# Mutating a minibinder against a barstar family protein

The target is a barstar family protein from an unclassified Streptomyces.

Target sequence: MVDRLPVDEVAPESGLLYVARLDGRRMGDRDGVFARFQEELRLPDYFGWNWDALIDCLRDLRWLGAERCLLVVEHAEALLADHPGERAELLETLERLSAGSAGGAGRGRVPLRVVLLAD

Starting binder sequence: MKLSRADLFRALIQLANELDEDSPDSSGFIFDVRYDRDDGSFRIEPRSILPGQEEAVEKAIAFIERLNRQ

Predicted complex (target, then binder):
């Protein structure tokens, strides 16, 4: 329940928060990344299963019905561990998307925060 | 007492809510949190510090330090 539904009792002025938990152990390659993102962020049926399509979805997120989004990547050391180029590109993209939403959410985008949790 | 996985997740949600309330312009940073299972402590290493993120990073570090003292 907690990892898929908004919890807004803590910060009602900040708006409804959608929390996604992404298991890095299931994201060792791009297919795993696309599958976990599609499932946990409820990506629309038109998601094209490529990096550009994923980035476009992450810029939008309006289908979630929330006003802000928190992504937690669990076991983050396993995320694309054998694909360091793709790992670096994904993390760099998430950093840019997270930074780009600050103060610029006036286009109806859902602001995004990302936490990489290693254990 | 070591935190359960559920308690850790709840703490990260609380951190996100505090940052959005106290530092709304900082909503766009990403950071690494590492949990040491042997001593039950957390470390935080911000991946990037963009202009305007310094306050949020300081708050996140302070939050993790409070968590570790519990």
């Amino acid at each position: 329940m907690v990892d898929r539904l908004p919890v807004d009792e803590v910060a009602p002025e900040s708006g409804l928060l959608y929390v996604a938990r992404l298991d890095g152990r299931r994201m060792g390659d791009r297919d795993g990344v696309f599958a976990r993102f599609q499932e946990e962020l409820r990506l629309p049926d038109y998601f094209g299963w490529n990096w550009d399509a994923l980035i476009d979805c992450l810029r939008d997120l309006r289908w979630l019905g929330a006003e802000r989004c928190l992504l937690v990547v669990e076991h983050a050391e396993a995320l694309l561990a054998d694909h360091p180029g793709e790992r670096a590109e994904l993390l760099e993209t998430l950093e840019r998307l997270s930074a780009g939403s600050a103060g610029g959410a006036g286009r109806g985008r859902v602001p995004l925060r990302v936490v990489l949790l290693a254990d | 007492m070591k935190l359960s996985r559920a308690d850790l997740f709840r703490a990260l949600i609380q951190l996100a809510n505090e940052l959005d309330e106290d530092s709304p312009d900082s909503s766009g940073f990403i950071f690494d949190v590492r949990y040491d299972r042997d001593d039950g402590s957390f470390r935080i290493e911000p991946r990037s510090i963009l202009p305007g993120q310094e306050e949020a990073v300081e708050k996140a570090i302070a939050f993790i330090e409070r968590l570790n003292r519990q």

Every structure and binding effect here is computed rather than measured.

## Trial 1: F29W

Does the binder mutation F29W damage binding to the target?

Prediction: It doesn't; binding improves over the starting design.

In the binder's first strand, F29 only grazes the target. W29 packs against target L70, R113, V114 and V115 and forms a backbone hydrogen bond with V114. The larger ring probably covers more nonpolar surface while steadying the pairing of binder and target strands. This variant becomes the incumbent, the best design so far and the base for further mutation.

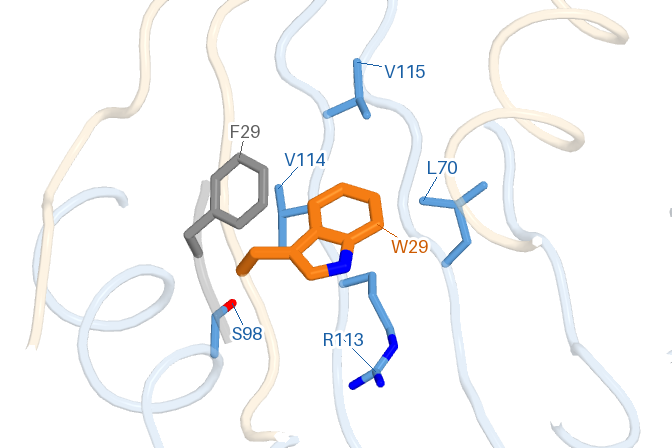
F29W beside target L70, R113, V114 and V115, with the old side chain gray, the new one orange and target residues blue. Only one of the repeated predictions is pictured each time, with dashes for its possible hydrogen bonds; the description keeps to bonds found in a majority of the models.

## Trial 2: L8F

With L8F, is binding tightened or loosened?

Prediction: Greatly loosened, by the look of it.

L8, in the binder's first helix, rests against target L117. With F8, the binder takes a different pose and the ring meets target V10 instead. Both side chains are hydrophobic, so the likely problem is shape: a rigid ring may not fit where leucine does. L8 stays.

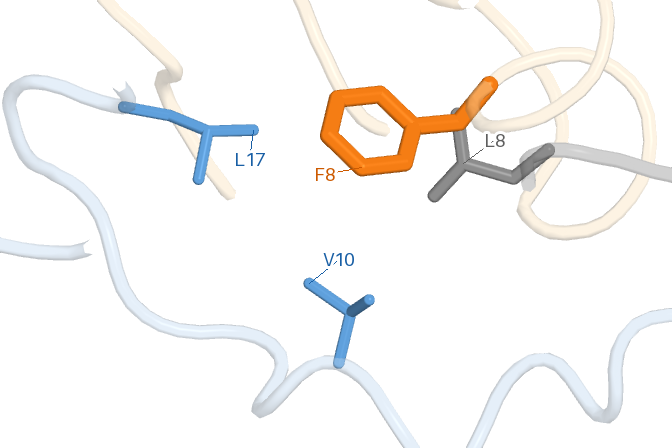
L8F with target V10 and L17, the old binder laid onto the new pose.

## Trial 3: D20E and D25N

Is it correct to say that D20E with D25N outperforms the incumbent?

Prediction: Incorrect; it underperforms.

D20, in the binder's first helix, forms salt bridges with target R68 and R113. E20 touches both but bridges only to R113, suggesting that its extra carbon misplaces the charge. In the following loop, D25N removes a faint contact with target A102. The lost bridge is a plausible cause, though the mutations are not separated. Neither is kept.

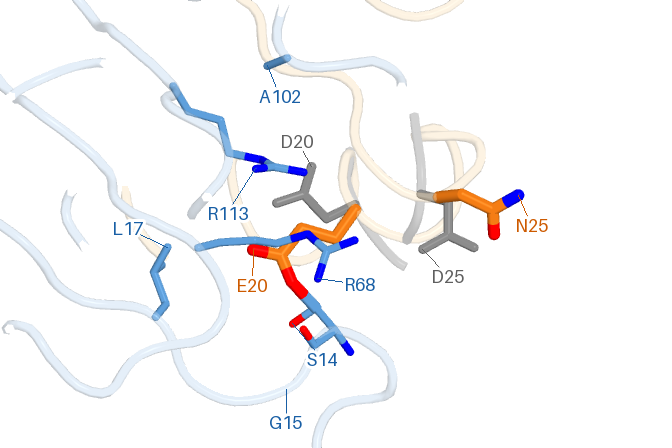
D20E and D25N with target R68, A102 and R113.

## Trial 4: N17S

Judge the N17S variant: does binding drop?

Prediction: Yes, it drops.

From the first helix, binder N17 hydrogen-bonds to target R68 and lies against target P12. The variant docks differently, with S17 against target R21. Serine may be too short to replace the amide's hydrogen bond, so the incumbent keeps N17.

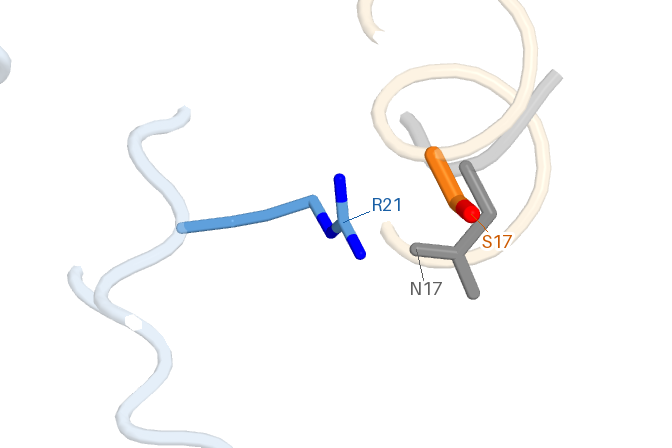
N17S with target R21, the old binder superposed on the new pose.

## Trial 5: S26E

Does S26E damage binding?

Prediction: It doesn't; binding is about the same.

In the incumbent, loop residue S26 only brushes target A102 and R113. E26 finds no lasting partner, although the backbone of binder S27 gains a hydrogen bond to target R113. Placing an acid near an arginine does not guarantee a salt bridge. The mutation is not adopted.

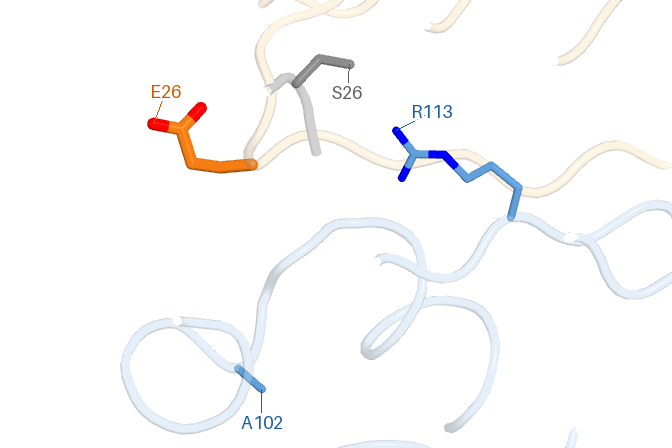
S26E near target A102 and R113.

## Trial 6: S27P and R37H

With S27P and R37H together, is binding tightened or loosened?

Prediction: Tightened, it appears.

Both sit in binder loops. R37 hardly reaches target D119, whereas H37 packs against it and forms a hydrogen bond. P27 keeps serine's glancing contacts with target S98, A99, A102 and R113, and binder L12 gains contact with target V72.

Histidine may suit the distance to the aspartate, and proline may stiffen its loop, but neither can be credited alone. Both join F29W in the new incumbent.

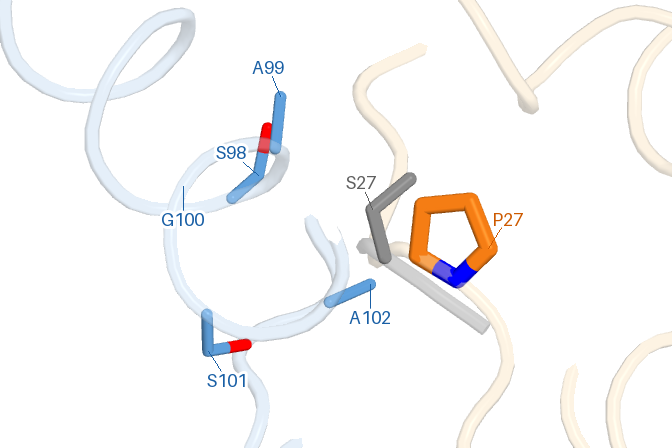
S27P alongside target residues S98 through A102.

## Trial 7: L12K and Q70M

Is it correct to say that L12K with Q70M binds better than the incumbent?

Prediction: Incorrect; it does far worse.

Binder L12, in the first helix, nestles among target V72, V115 and L117, while terminal Q70 has no stable contact. The variant cannot be placed reliably on the target, so its contacts are unknown. Forcing a charged lysine into a hydrophobic patch is the likelier cause, since burying a charge is costly. Both mutations are discarded.

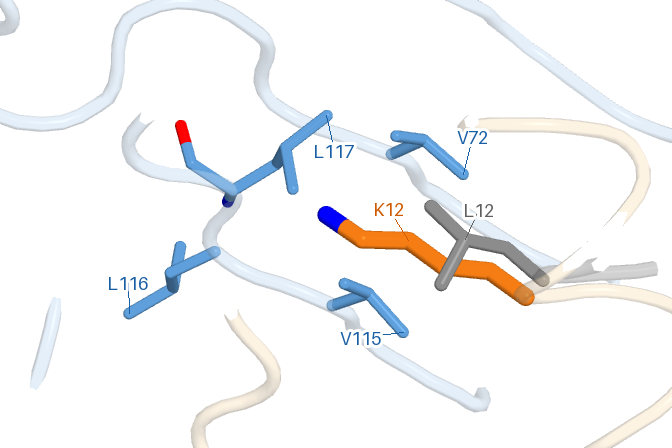
L12K with target V72, V115 and L117, the variant laid onto the earlier design's pose.

## Trial 8: Q14I and P27V

Judge the variant with Q14I and P27V: does binding drop?

Prediction: Yes, it falls.

In the first helix, binder Q14 grazes target E9, while I14 has no steady partner. In the loop, V27 touches the target as lightly as P27 does, and binder L12 loses its packing with target L117. Losing proline's rigidity or exposing a greasy isoleucine could matter, but the contacts do not decide between them. The incumbent stands.

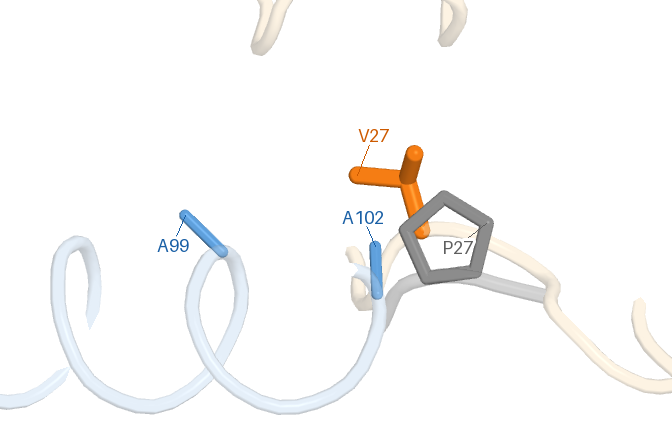
P27V near target A99 and A102.

## Trial 9: D7Y and A11L

Do D7Y and A11L damage binding?

Prediction: They don't; binding is stable.

Both original residues, in the binder's first helix, skim target L5. Neither larger replacement makes a lasting contact, although binder P27 settles against target A99. Extra hydrophobic bulk seems to earn nothing without a surface to cover, and the pair is left out.

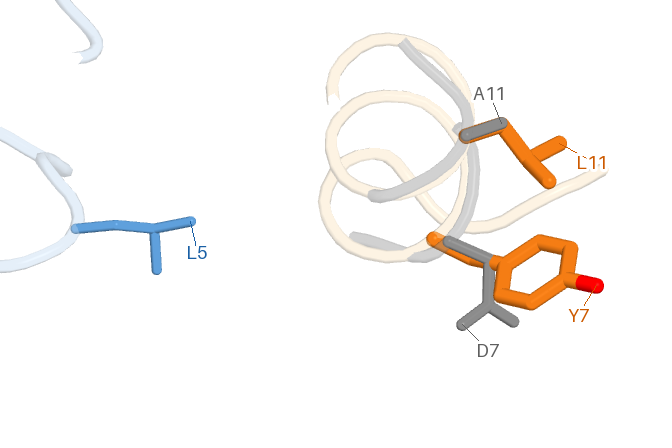
D7Y and A11L near target L5.

## Trial 10: I30M

With I30M, is binding tightened or loosened?

Prediction: Loosened, by the look of it.

On the binder's first strand, I30 and M30 contact the same target residues: L94, E95, V114 and L116. Nearby, however, binder G28 loses its backbone hydrogen bond to target S98, and W29 loses packing with target V114. Isoleucine branches close to the backbone and favors strands, so it may brace this segment better than flexible methionine. I30 stays.

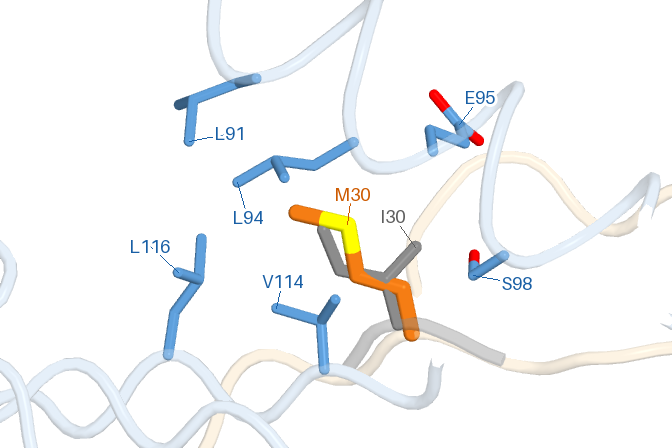
I30M among target L94, E95, V114 and L116.

## Trial 11: Q53S and Q70L

Is it correct to say that Q53S with Q70L outperforms the incumbent?

Prediction: Incorrect; it falls short.

In the binder's second helix, Q53S removes a light touch on target A99. At the chain's end, L70 brushes target R4, L5 and P6, where Q70 has no steady contact. Elsewhere, binder R34 loses its salt bridge to target E77, and L12 its packing with target L117. The harm may be indirect, and neither mutation is retained.

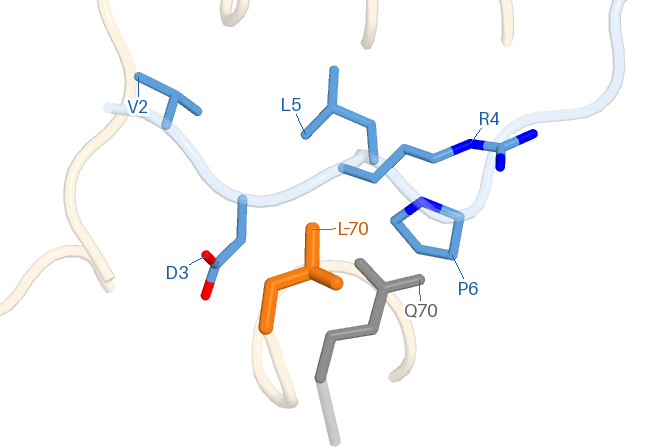
Q70L near target R4, L5 and P6.

## Trial 12: D32V

Judge the D32V variant: does binding drop?

Prediction: Yes, it drops.

This binder strand position lies against target L116 as either aspartate or valine. Two salt bridges disappear, however: binder R5 to target D119, and binder R34 to target E77. The aspartate's charge may help organize those arginines, which valine could not do. The incumbent keeps D32.

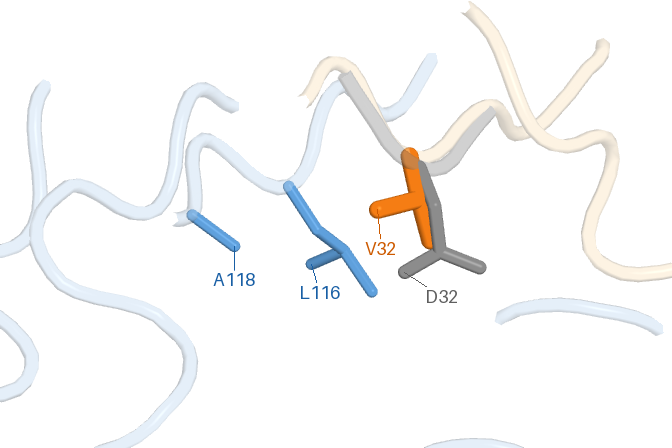
D32V beside target L116 and A118.

## Trial 13: D20N and Q70M

Do D20N and Q70M damage binding?

Prediction: They do; binding suffers.

Binder N20 still rests against target R68, but trades aspartate's salt bridges to target R68 and R113 for a hydrogen bond to R113. Binder position 70 has no stable contact either way. Together with the D20E result, this suggests that both charge and length matter at position 20, although neither substitution is tested alone. The incumbent is unchanged.

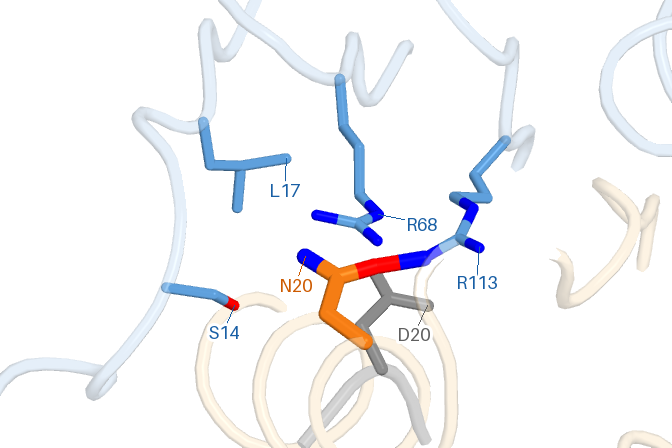
D20N with target R68 and R113.

## Trial 14: R10F

With R10F, is binding tightened or loosened?

Prediction: Loosened, it seems.

Binder R10, in the first helix, lightly touches target P6, V7 and D8. F10 holds no contact, while binder R5 loses its salt bridge to target E74 and L12 its packing with target L117. Arginine probably suits this acidic target loop better than a nonpolar ring does. R10 remains.

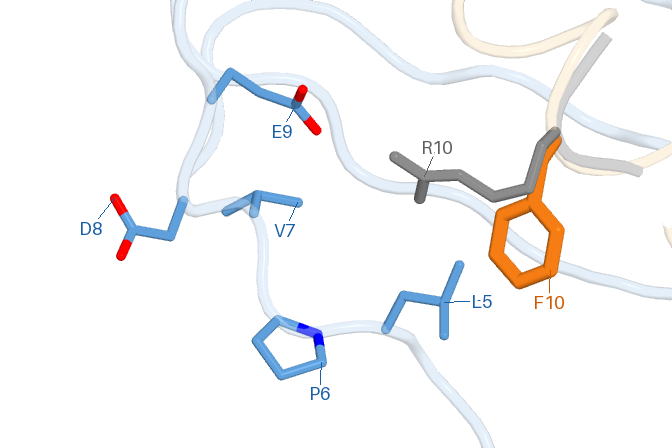
R10F alongside target residues L5 through E9.

## Trial 15: R10H and F31W

Is it correct to say that R10H with F31W beats the incumbent?

Prediction: Incorrect; it underperforms.

H10 gives up arginine's light contacts with the target loop. In the binder strand, W31 keeps the backbone hydrogen bonds of F31 to target V114 and L116, but binder L12 loses packing with target V72 and L117. Tryptophan might crowd the helix, yet replacing R10 alone is already unfavorable in trial 14, so either mutation could be responsible. Neither is kept.

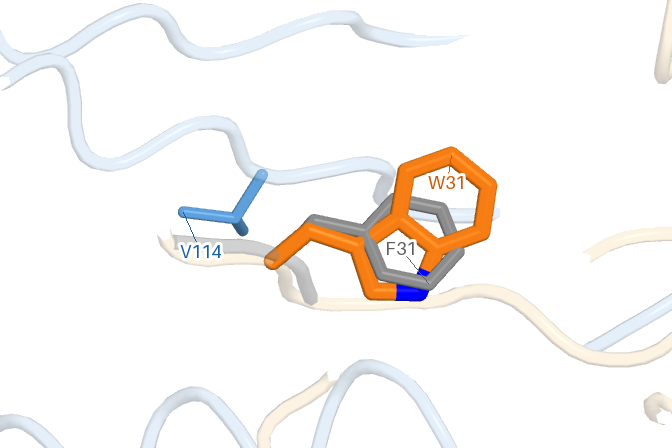
F31W beside target V114.

## Trial 16: Y35L and H37K

Judge the variant with Y35L and H37K: does binding drop?

Prediction: Yes, it declines.

In the binder strand, L35 preserves tyrosine's backbone hydrogen bond to target A118. K37 still touches target D119 but lacks histidine's hydrogen bond, and binder L12 again loses packing. With arginine also failing to bond there, geometry may matter more than positive charge at position 37, though Y35L could share the blame. The incumbent stands.

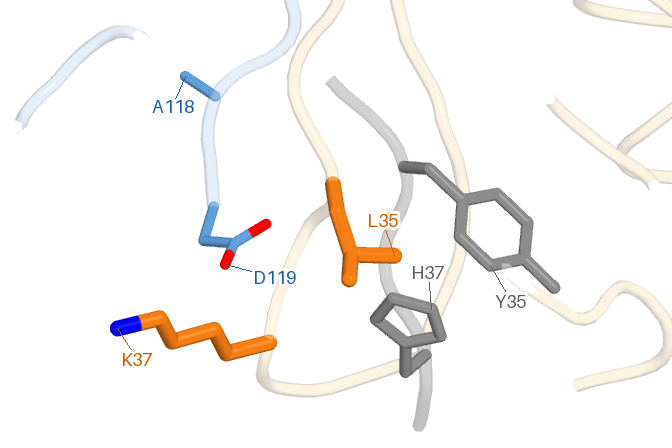
Y35L and H37K with target A118 and D119.

## Trial 17: G28E

Does G28E damage binding?

Prediction: It does; binding suffers badly.

G28, just before the binder's first strand, makes a backbone hydrogen bond with target S98. E28 still bonds to S98 and adds contacts with target L97, P111 and L112. Meanwhile, binder W29 comes off target L70, and L12 off target L117.

Added contacts need not help: fitting a charged side chain where glycine has none may strain the loop and displace better interactions. G28 stays.

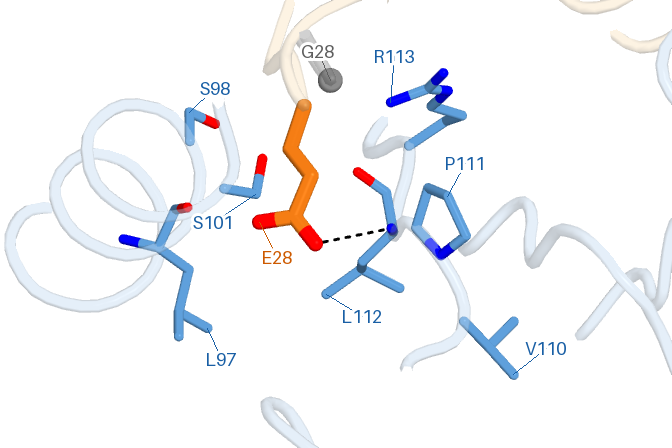
G28E among target L97, S98, P111 and L112.

## Trial 18: Q14F and V33S

With Q14F and V33S, is binding tightened or loosened?

Prediction: Loosened, by the look of it.

Binder strand residue V33 packs against target V115 and L117. S33 retains the backbone hydrogen bonds to target L116 and A118 but loses that packing. In the helix, Q14F removes a faint contact with target E9. A small polar serine probably leaves the hydrophobic patch poorly covered, although its effect is not isolated. Both mutations are dropped.

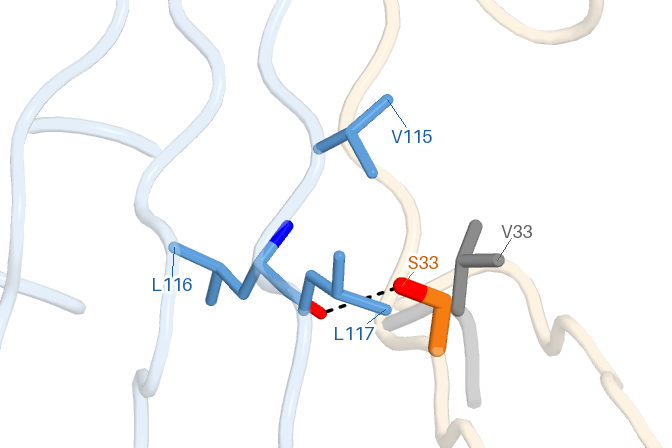
V33S beside target V115, L116 and L117.

## Trial 19: F31L

Is it correct to say that F31L outperforms the incumbent?

Prediction: Incorrect; performance is on par.

Like F31, binder L31 forms backbone hydrogen bonds with target V114 and L116, while some packing shifts elsewhere. This position seems to engage the target mainly through its main chain, so the ring appears dispensable. With no predicted gain, F31 is retained.

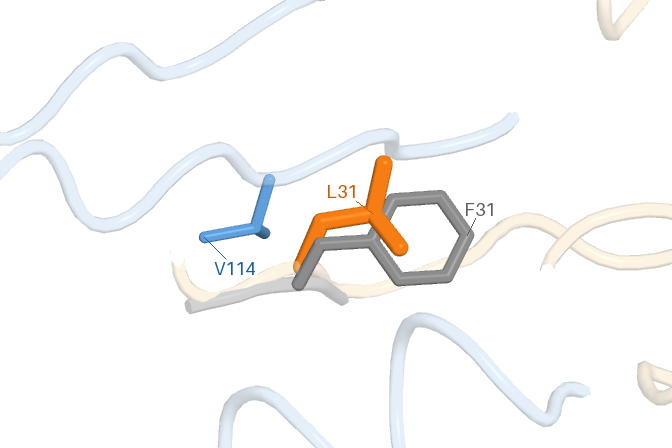
F31L next to target V114.

## The resulting design

The best design carries F29W, S27P and R37H. It is predicted to bind far better than the starting design, and its interface is modelled with confidence.

Final binder sequence: MKLSRADLFRALIQLANELDEDSPDSPGWIFDVRYDHDDGSFRIEPRSILPGQEEAVEKAIAFIERLNRQ

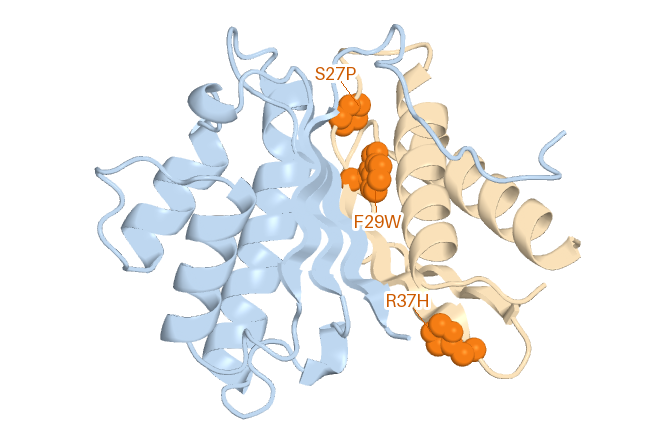
The whole final complex, with the target pale blue, the binder pale orange and the side chains changed by S27P, F29W and R37H as orange spheres.

## What this target wants from a binder

The predictions favor a binder strand whose backbone pairs with target V114, L116 and A118 through positions 29, 31, 33 and 35. Its preferred side chains include a large tryptophan at 29 and branched hydrophobics at 30 and probably 33. Alongside it, binder helix residues L8, F9, L12, I13 and A16 cover target V19, L70, V72, V115 and L117.

Around that core, the predictions favor well-placed polar groups: binder D20 against target R68 and R113, N17 against target R68, and binder arginines 5, 34 and 47 against the target's acids. Binder R10 and D32 are worth keeping despite modest contacts, and P27 and H37 are favored as a pair.

They argue most strongly against a bulky ring at binder position 8, glutamate in place of G28 and, probably, a charge at 12. Hydrophobic side chains added where they find no target surface bring no predicted benefit.